How can a small protein grip a surface that mixes a glycine-rich loop, with its exposed polar backbone, with oily side chains and charged arginines? That is the problem posed by this site on a GNAT family N-acetyltransferase from Actinomycetes. Nothing here is measured: all structures and binding effects are computed predictions.

Target: MPQQTTELRTASFADLNARTLHDLLKLRIDVFVVEQNCPYPELDGRDVEPGTRHVWLTDGGAPLAYLRILADPDGVARIGRVVVAPAARGGGHAGRLMTAALEVVGNRQCVLDAQSHLVAFYTRHGFTVSGPEYVEDGIPHTPMRREAIDG

Starting minibinder, 85 residues: GPSEEEVREAQREALRLIKEDENLKKFFNRFFDPGIYEDMPKFDEDEIKSFWRGAFRVVDERIDELDEESRKTYEKIKKIIEAIQ

Here is the predicted structure of the unmutated complex.
Amino acid sequence: MPQQTTELRTASFADLNARTLHDLLKLRIDVFVVEQNCPYPELDGRDVEPGTRHVWLTDGGAPLAYLRILADPDGVARIGRVVVAPAARGGGHAGRLMTAALEVVGNRQCVLDAQSHLVAFYTRHGFTVSGPEYVEDGIPHTPMRREAIDG
Amino acid sequence: GPSEEEVREAQREALRLIKEDENLKKFFNRFFDPGIYEDMPKFDEDEIKSFWRGAFRVVDERIDELDEESRKTYEKIKKIIEAIQ
Repeated sequence: MPQQTTELRTASFADLNARTLHDLLKLRIDVFVVEQNCPYPELDGRDVEPGTRHVWLTDGGAPLAYLRILADPDGVARIGRVVVAPAARGGGHAGRLMTAALEVVGNRQCVLDAQSHLVAFYTRHGFTVSGPEYVEDGIPHTPMRREAIDG
Repeated sequence: GPSEEEVREAQREALRLIKEDENLKKFFNRFFDPGIYEDMPKFDEDEIKSFWRGAFRVVDERIDELDEESRKTYEKIKKIIEAIQ
């Protein structure tokens, strides 16, 4: 077989067709709601904001990995919903997504809430701890920030 | 202390033990991010050690949720990881 082509895709809500949007949301729900039993509203209304960017990996079929970049007030970007499909795990996709996401973020300040056991992973991508640890559903979380790049 | 390759080998063995124990795998995947932690053998020593310090805090608080077989598997993992701390 020829080399599998995995492609990085980025789109606003307006540029997503219905099939792609469905497949991205299915990936998020299958992992966060079903596998991880996370009781939070997965569809929080922010997927459709004009400033939101959806970033994912695909090989032509269902998405392999995904994250969302929100446009928060004051020019702050927020990364969340980082997910890798079960069959694609172990392939380095989360790191690839983070690199791509930070290119989309550009010079903006960027924030995220890390599971605390993953702080070192996000530190490698230039984030630093920005607030106190908190516990949600028995899992410690740590807010983290990557400073804006001043031109 | 341990070399970077010894740390990575310990991580690979810990992951193998999780993957071979279906109930432990389901438990780990509910409480940790498998999209990231399954990549840990490619990560540096600090990332691997930081993950396990945090993970042990979570699992130890919930040890009674594991069945006997999975508790035994988890204890093997703890010994492997503690040997490289």

The binder's helix 2 meets target E35 and Q36, helix 3 lies along the target's R89–G92 loop, and helix 4 reaches target H117, R124 and P140. Each variant is built on the current lead, initially this starting design, and compared with it.

## Variant 1

Q: What does E38→D, a shorter acid in helix 3, do?

A: It is predicted to bind far worse and is dropped. Both acids rest against target R89, but binder K42 loses its hydrogen bond to target G90, and binder N29 stops packing against target E35. Holding the charge closer to the helix may disturb how the binder sits.

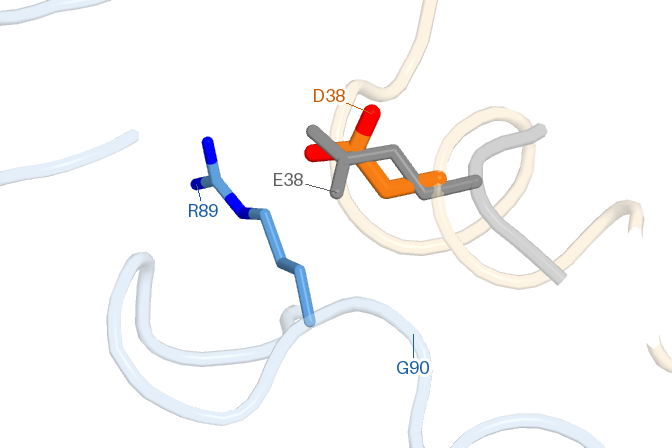
E38→D beside target R89 and G90, with the old side chain gray, the new one orange and target residues blue. Throughout, dashed lines are the polar contacts of just the one model drawn; the discussion ignores those that don't recur across predictions.

## Variant 2

Q: How does D33→N fare in the loop before helix 3?

A: The change is predicted to be harmless, but brings no gain and is set aside. D33 only grazes the target, whereas N33 hydrogen-bonds to the backbone of target V82 and, through its own backbone, to target Q115. Extra bonds need not improve a design.

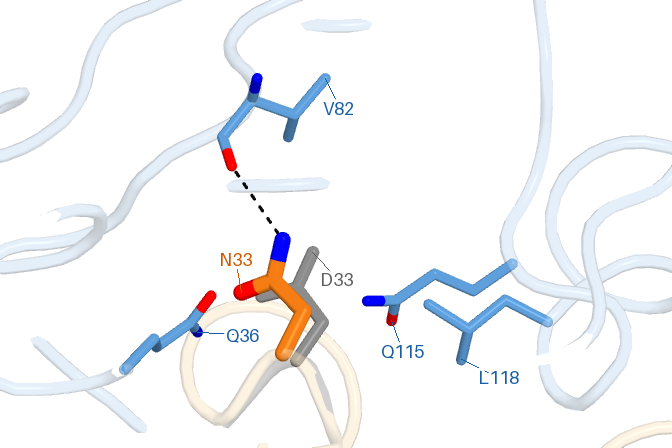
D33→N among target Q36, V82, Q115 and L118.

## Variant 3

Q: What follows from R30→L + R57→P, in helices 2 and 4?

A: A large predicted loss follows, so neither stays. The binder adopts a different pose, with position 30 moving from target Q36 to R89, and position 57 giving up its salt bridge to target E133. Proline may also distort helix 4, but the two effects cannot be separated.

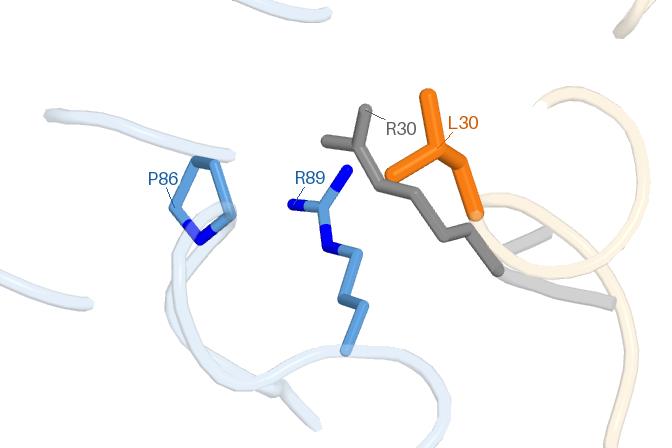
R30→L near target P86 and R89, with the old binder laid onto the new pose.

## Variant 4

Q: What about D39→K + F51→S, in helices 3 and 4?

A: The pair is predicted to be very harmful and is discarded. The binder can no longer be placed reliably, so its new contacts are unknown. Previously, D39 hydrogen-bonds to the backbone of target G90, G91 and G92, and F51 lies against target H117. Lysine cannot accept bonds from backbone NH groups, and serine offers little packing surface, so either could be responsible.

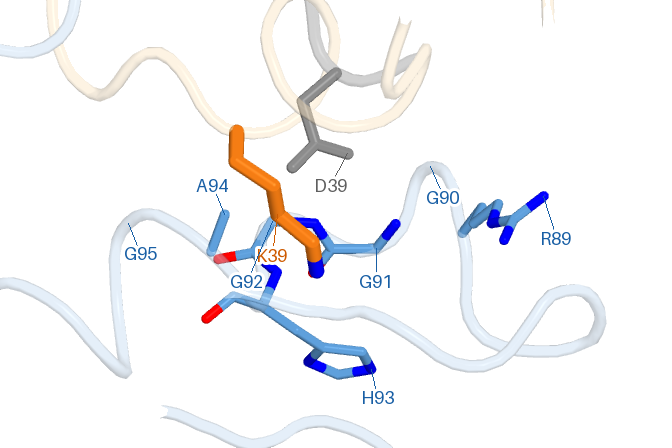
D39→K by target R89 through G95, with the variant laid onto the earlier design's pose.

## Variant 5

Q: How does a longer amide, D33→Q, do in the binder's loop?

A: The modelled interface deteriorates, and D33 stays. Q33 makes the bonds seen with N33, adds a side-chain bond to target Q115, and presses against target Q115 and L118. These contacts do not explain the loss, though fitting the longer chain may carry a cost.

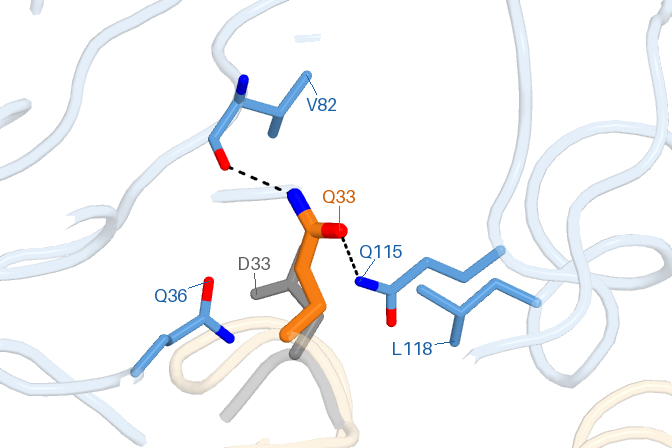
D33→Q among target Q36, V82, Q115 and L118.

## Variant 6

Q: What happens with K42→F in helix 3?

A: This variant is predicted to bind better and becomes the current lead. Lysine's hydrogen bond to the backbone of target G90 gives way to a ring lying against target G91 and G92. Glycines leave their backbone accessible, which plausibly suits a flat ring. Binder D39 also gains bonds to the backbone of target H93 and A94.

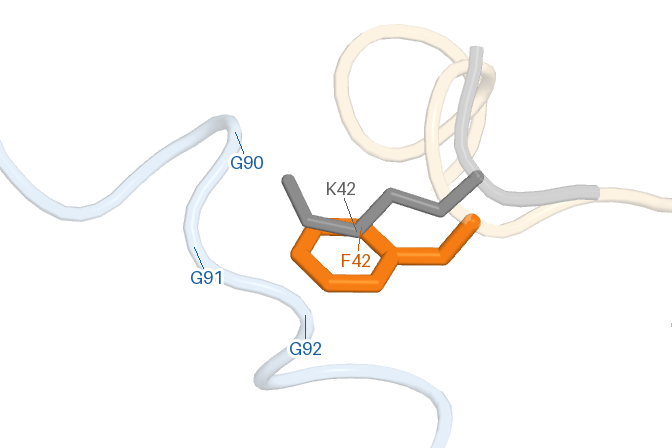
K42→F beside target G90, G91 and G92.

## Variant 7

Q: What does E38→T, a small neutral residue in helix 3, bring?

A: It brings a predicted gain and is carried forward. T38 keeps the contact with target R89 and adds a hydrogen bond to the backbone of target G90. Binder I36 now also meets target V82 and Y122, and binder D33 meets target L118, suggesting that the region seats more closely.

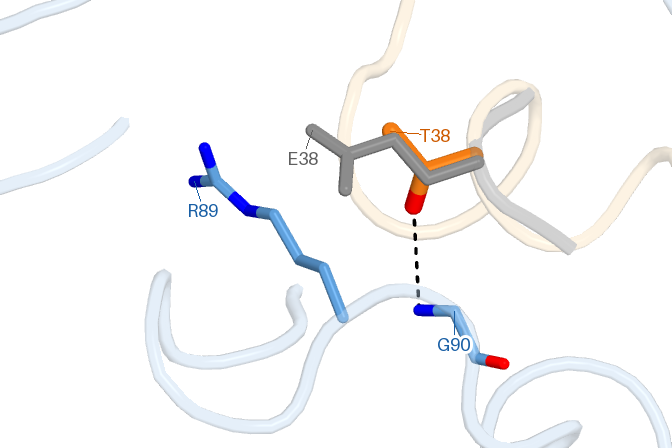
E38→T beside target R89 and G90.

## Variant 8

Q: And T38→D at the same position?

A: The modelled interface deteriorates sharply, so T38 remains. Aspartate still touches target R89 but lacks the bond to G90. Binder D33 loses its packing with target L118, and binder I36 with target V82 and A94. Since aspartate also trails glutamate, threonine's advantage probably lies in its hydroxyl or branched shape more than in shortness.

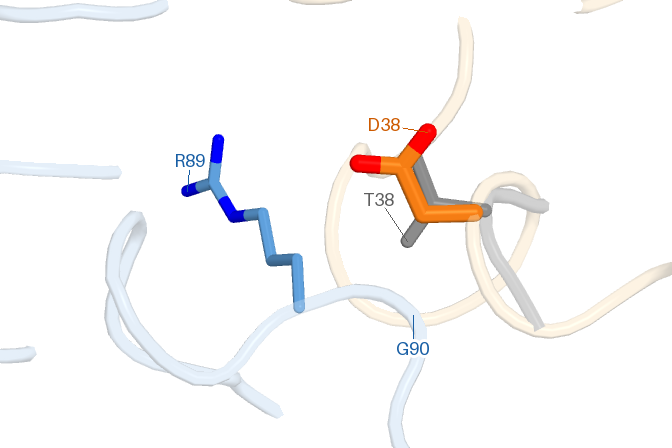
T38→D beside target R89 and G90.

## Variant 9

Q: How does N29→S + D46→M, in helices 2 and 4, compare?

A: It is predicted to bind worse and is not kept. S29 preserves asparagine's contacts with target E35 and Q36, while position 46 only brushes target A120 either way. Binder I36 loses contact with target Y122, but nothing clearly assigns the loss to either change.

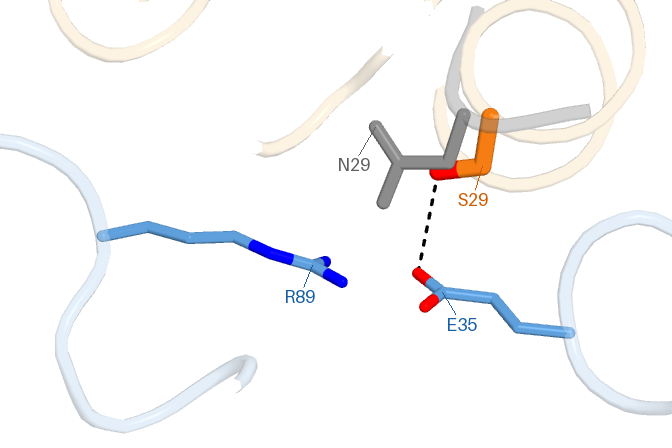
N29→S near target E35 and R89.

## Variant 10

Q: What if G35→V adds a side chain to helix 3?

A: The predicted loss is large, and glycine stays. Where G35 makes only faint contact, valine meets target V83 and V84. However, binder I36 parts from target V82 and A94, and binder T38 loses its bond to target G90. The added bulk probably props the helix away.

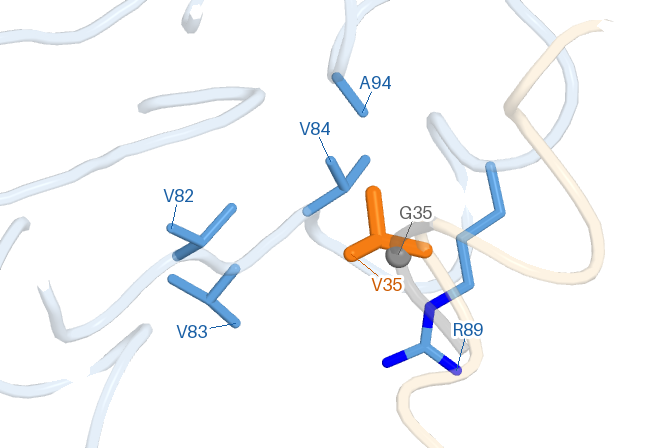
G35→V among target V82, V83, V84, R89 and A94.

## Variant 11

Q: What comes of D33→N + S50→N, in the loop and helix 4?

A: The modelled interface improves, and both changes join the current lead. N33 again bonds to the backbone of target V82. Whereas S50 hardly reaches the target, N50 hydrogen-bonds to the backbone of target S116, V119 and A120 and rests against H117 and A120. An amide can both donate and accept, which suits exposed backbone.

Some packing with target Y122, R89 and P140 is lost. The earlier neutral result for D33→N points toward N50 as the contributor, but that was a different lead, and S50→N is not tested alone.

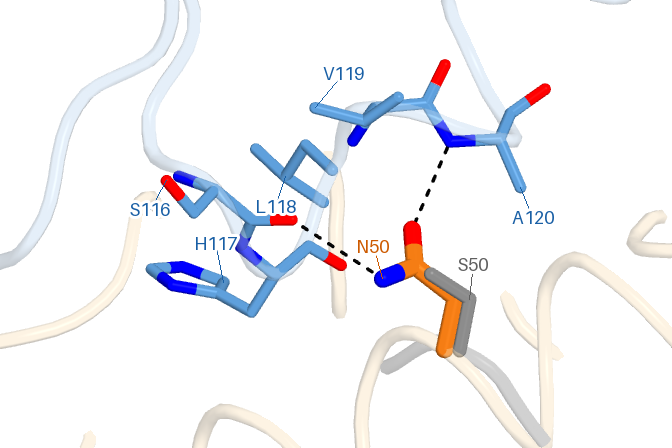
S50→N beside target S116 through A120.

## Variant 12

Q: What is the effect of E68→A in helix 5?

A: Predicted binding is essentially unchanged, and the current lead keeps E68. Neither residue makes lasting contact with the target, which likely explains the indifference.

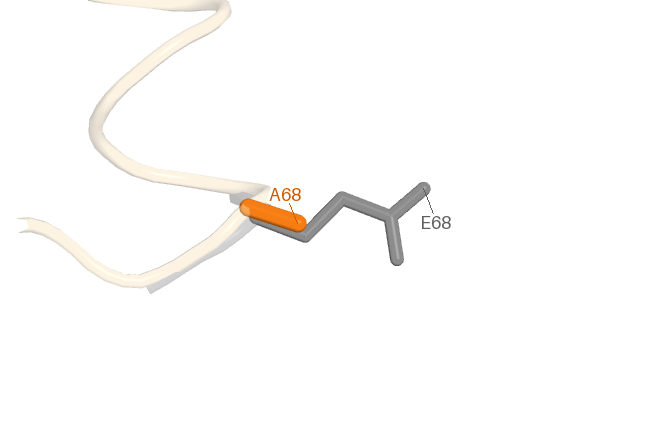
E68→A, with no target residue close enough to draw.

## Variant 13

Q: How does V58→Q fare in helix 4?

A: It is predicted to be very harmful and is dropped. Valine sits against target I139, whereas glutamine meets target P140 instead. A flexible polar chain probably suits this nonpolar patch poorly, and a new contact between binder D39 and target G90 does not compensate.

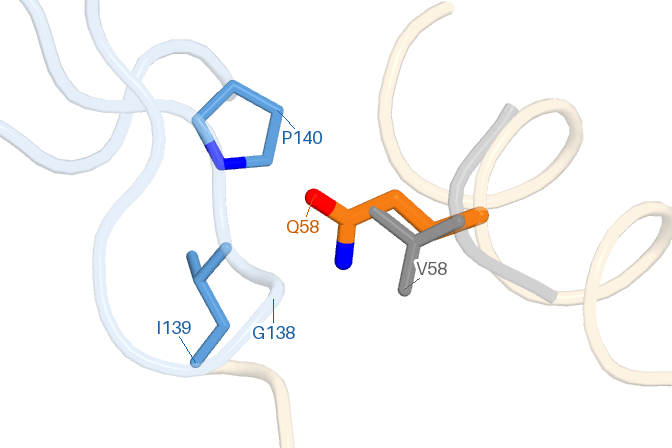
V58→Q near target G138, I139 and P140.

## Variant 14

Q: What about A55→M, also in helix 4?

A: This variant is predicted to bind far worse, so alanine stays. Methionine lies against target H117, which alanine only skims, and contacts with target G90 and L118 appear elsewhere. Yet binder N29 loses its bond to target Q36, and binder I36 and D39 both lose their hold on target A94. The larger residue may shift the whole binder.

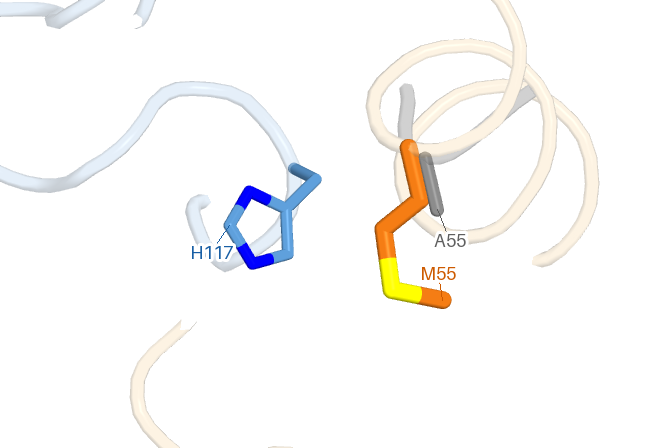
A55→M beside target H117.

## Variant 15

Q: What does R30→L + F51→S, in helices 2 and 4, do?

A: It causes a large predicted loss and is discarded. The changes replace side chains that lie against target Q36 and H117, respectively, and no dependable binding arrangement emerges. Both appear in earlier unfavorable pairs, but neither is isolated.

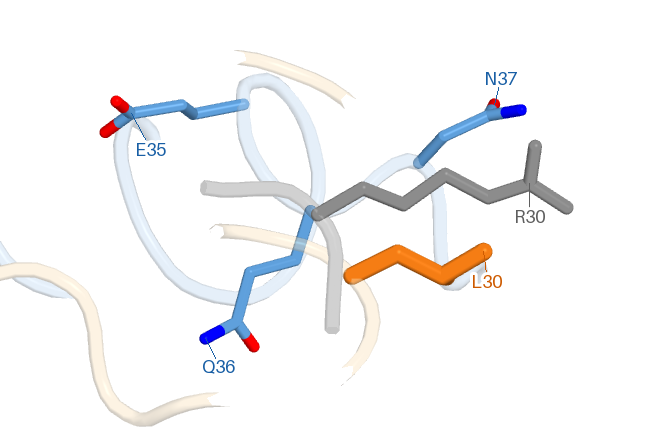
R30→L near target E35, Q36 and N37.

## Variant 16

Q: How does D39→S + F42→N in helix 3 turn out?

A: The modelled interface deteriorates greatly, and the current lead stands. D39 bonds to the target backbone from G90 through A94, whereas serine reaches only G92. N42 loses the ring's packing against target G91 and G92, along with a bond from its own backbone to target R124. Both losses plausibly contribute.

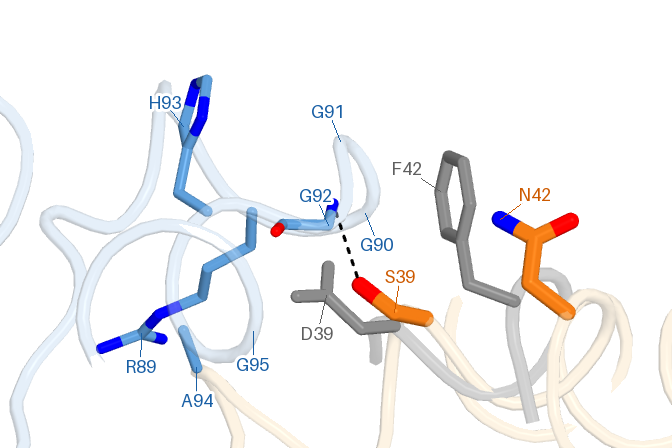
D39→S + F42→N by target R89 through G95.

## What the predictions favor

The best design carries D33→N + E38→T + K42→F + S50→N. It has a confidently modelled interface and is predicted to bind far better than the start.

Final sequence: GPSEEEVREAQREALRLIKEDENLKKFFNRFFNPGIYTDMPFFDEDEIKNFWRGAFRVVDERIDELDEESRKTYEKIKKIIEAIQ

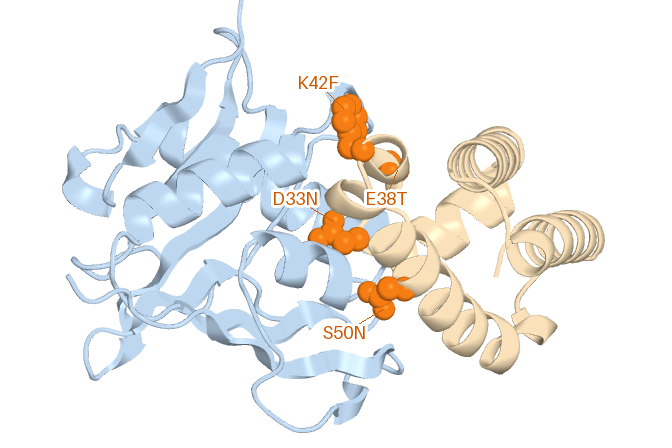
The final complex, with the target pale blue, the binder pale orange and side chains that differ from the start as orange spheres.

The predictions favor a binder that engages the target's exposed backbone. Along the glycine-rich loop, that means a small hydroxyl residue at binder position 38, an aromatic ring at 42 and, probably, a carboxylate at 39. Asparagines at 33 and 50, favored together, reach the backbone at target V82 and around S116–A120.

Around these, the best model keeps nonpolar binder residues: I36 against target V82, A94, L118 and F121, F51 against target H117, and V58 against target I139. Binder N29 bonds to target E35, and binder E47 pairs with target R124.

The predictions disfavor added bulk at binder positions 35 and 55, aspartate at 38, and glutamine at 33 or 58. A new contact is a poor trade when it costs those already holding helix 3 against the target.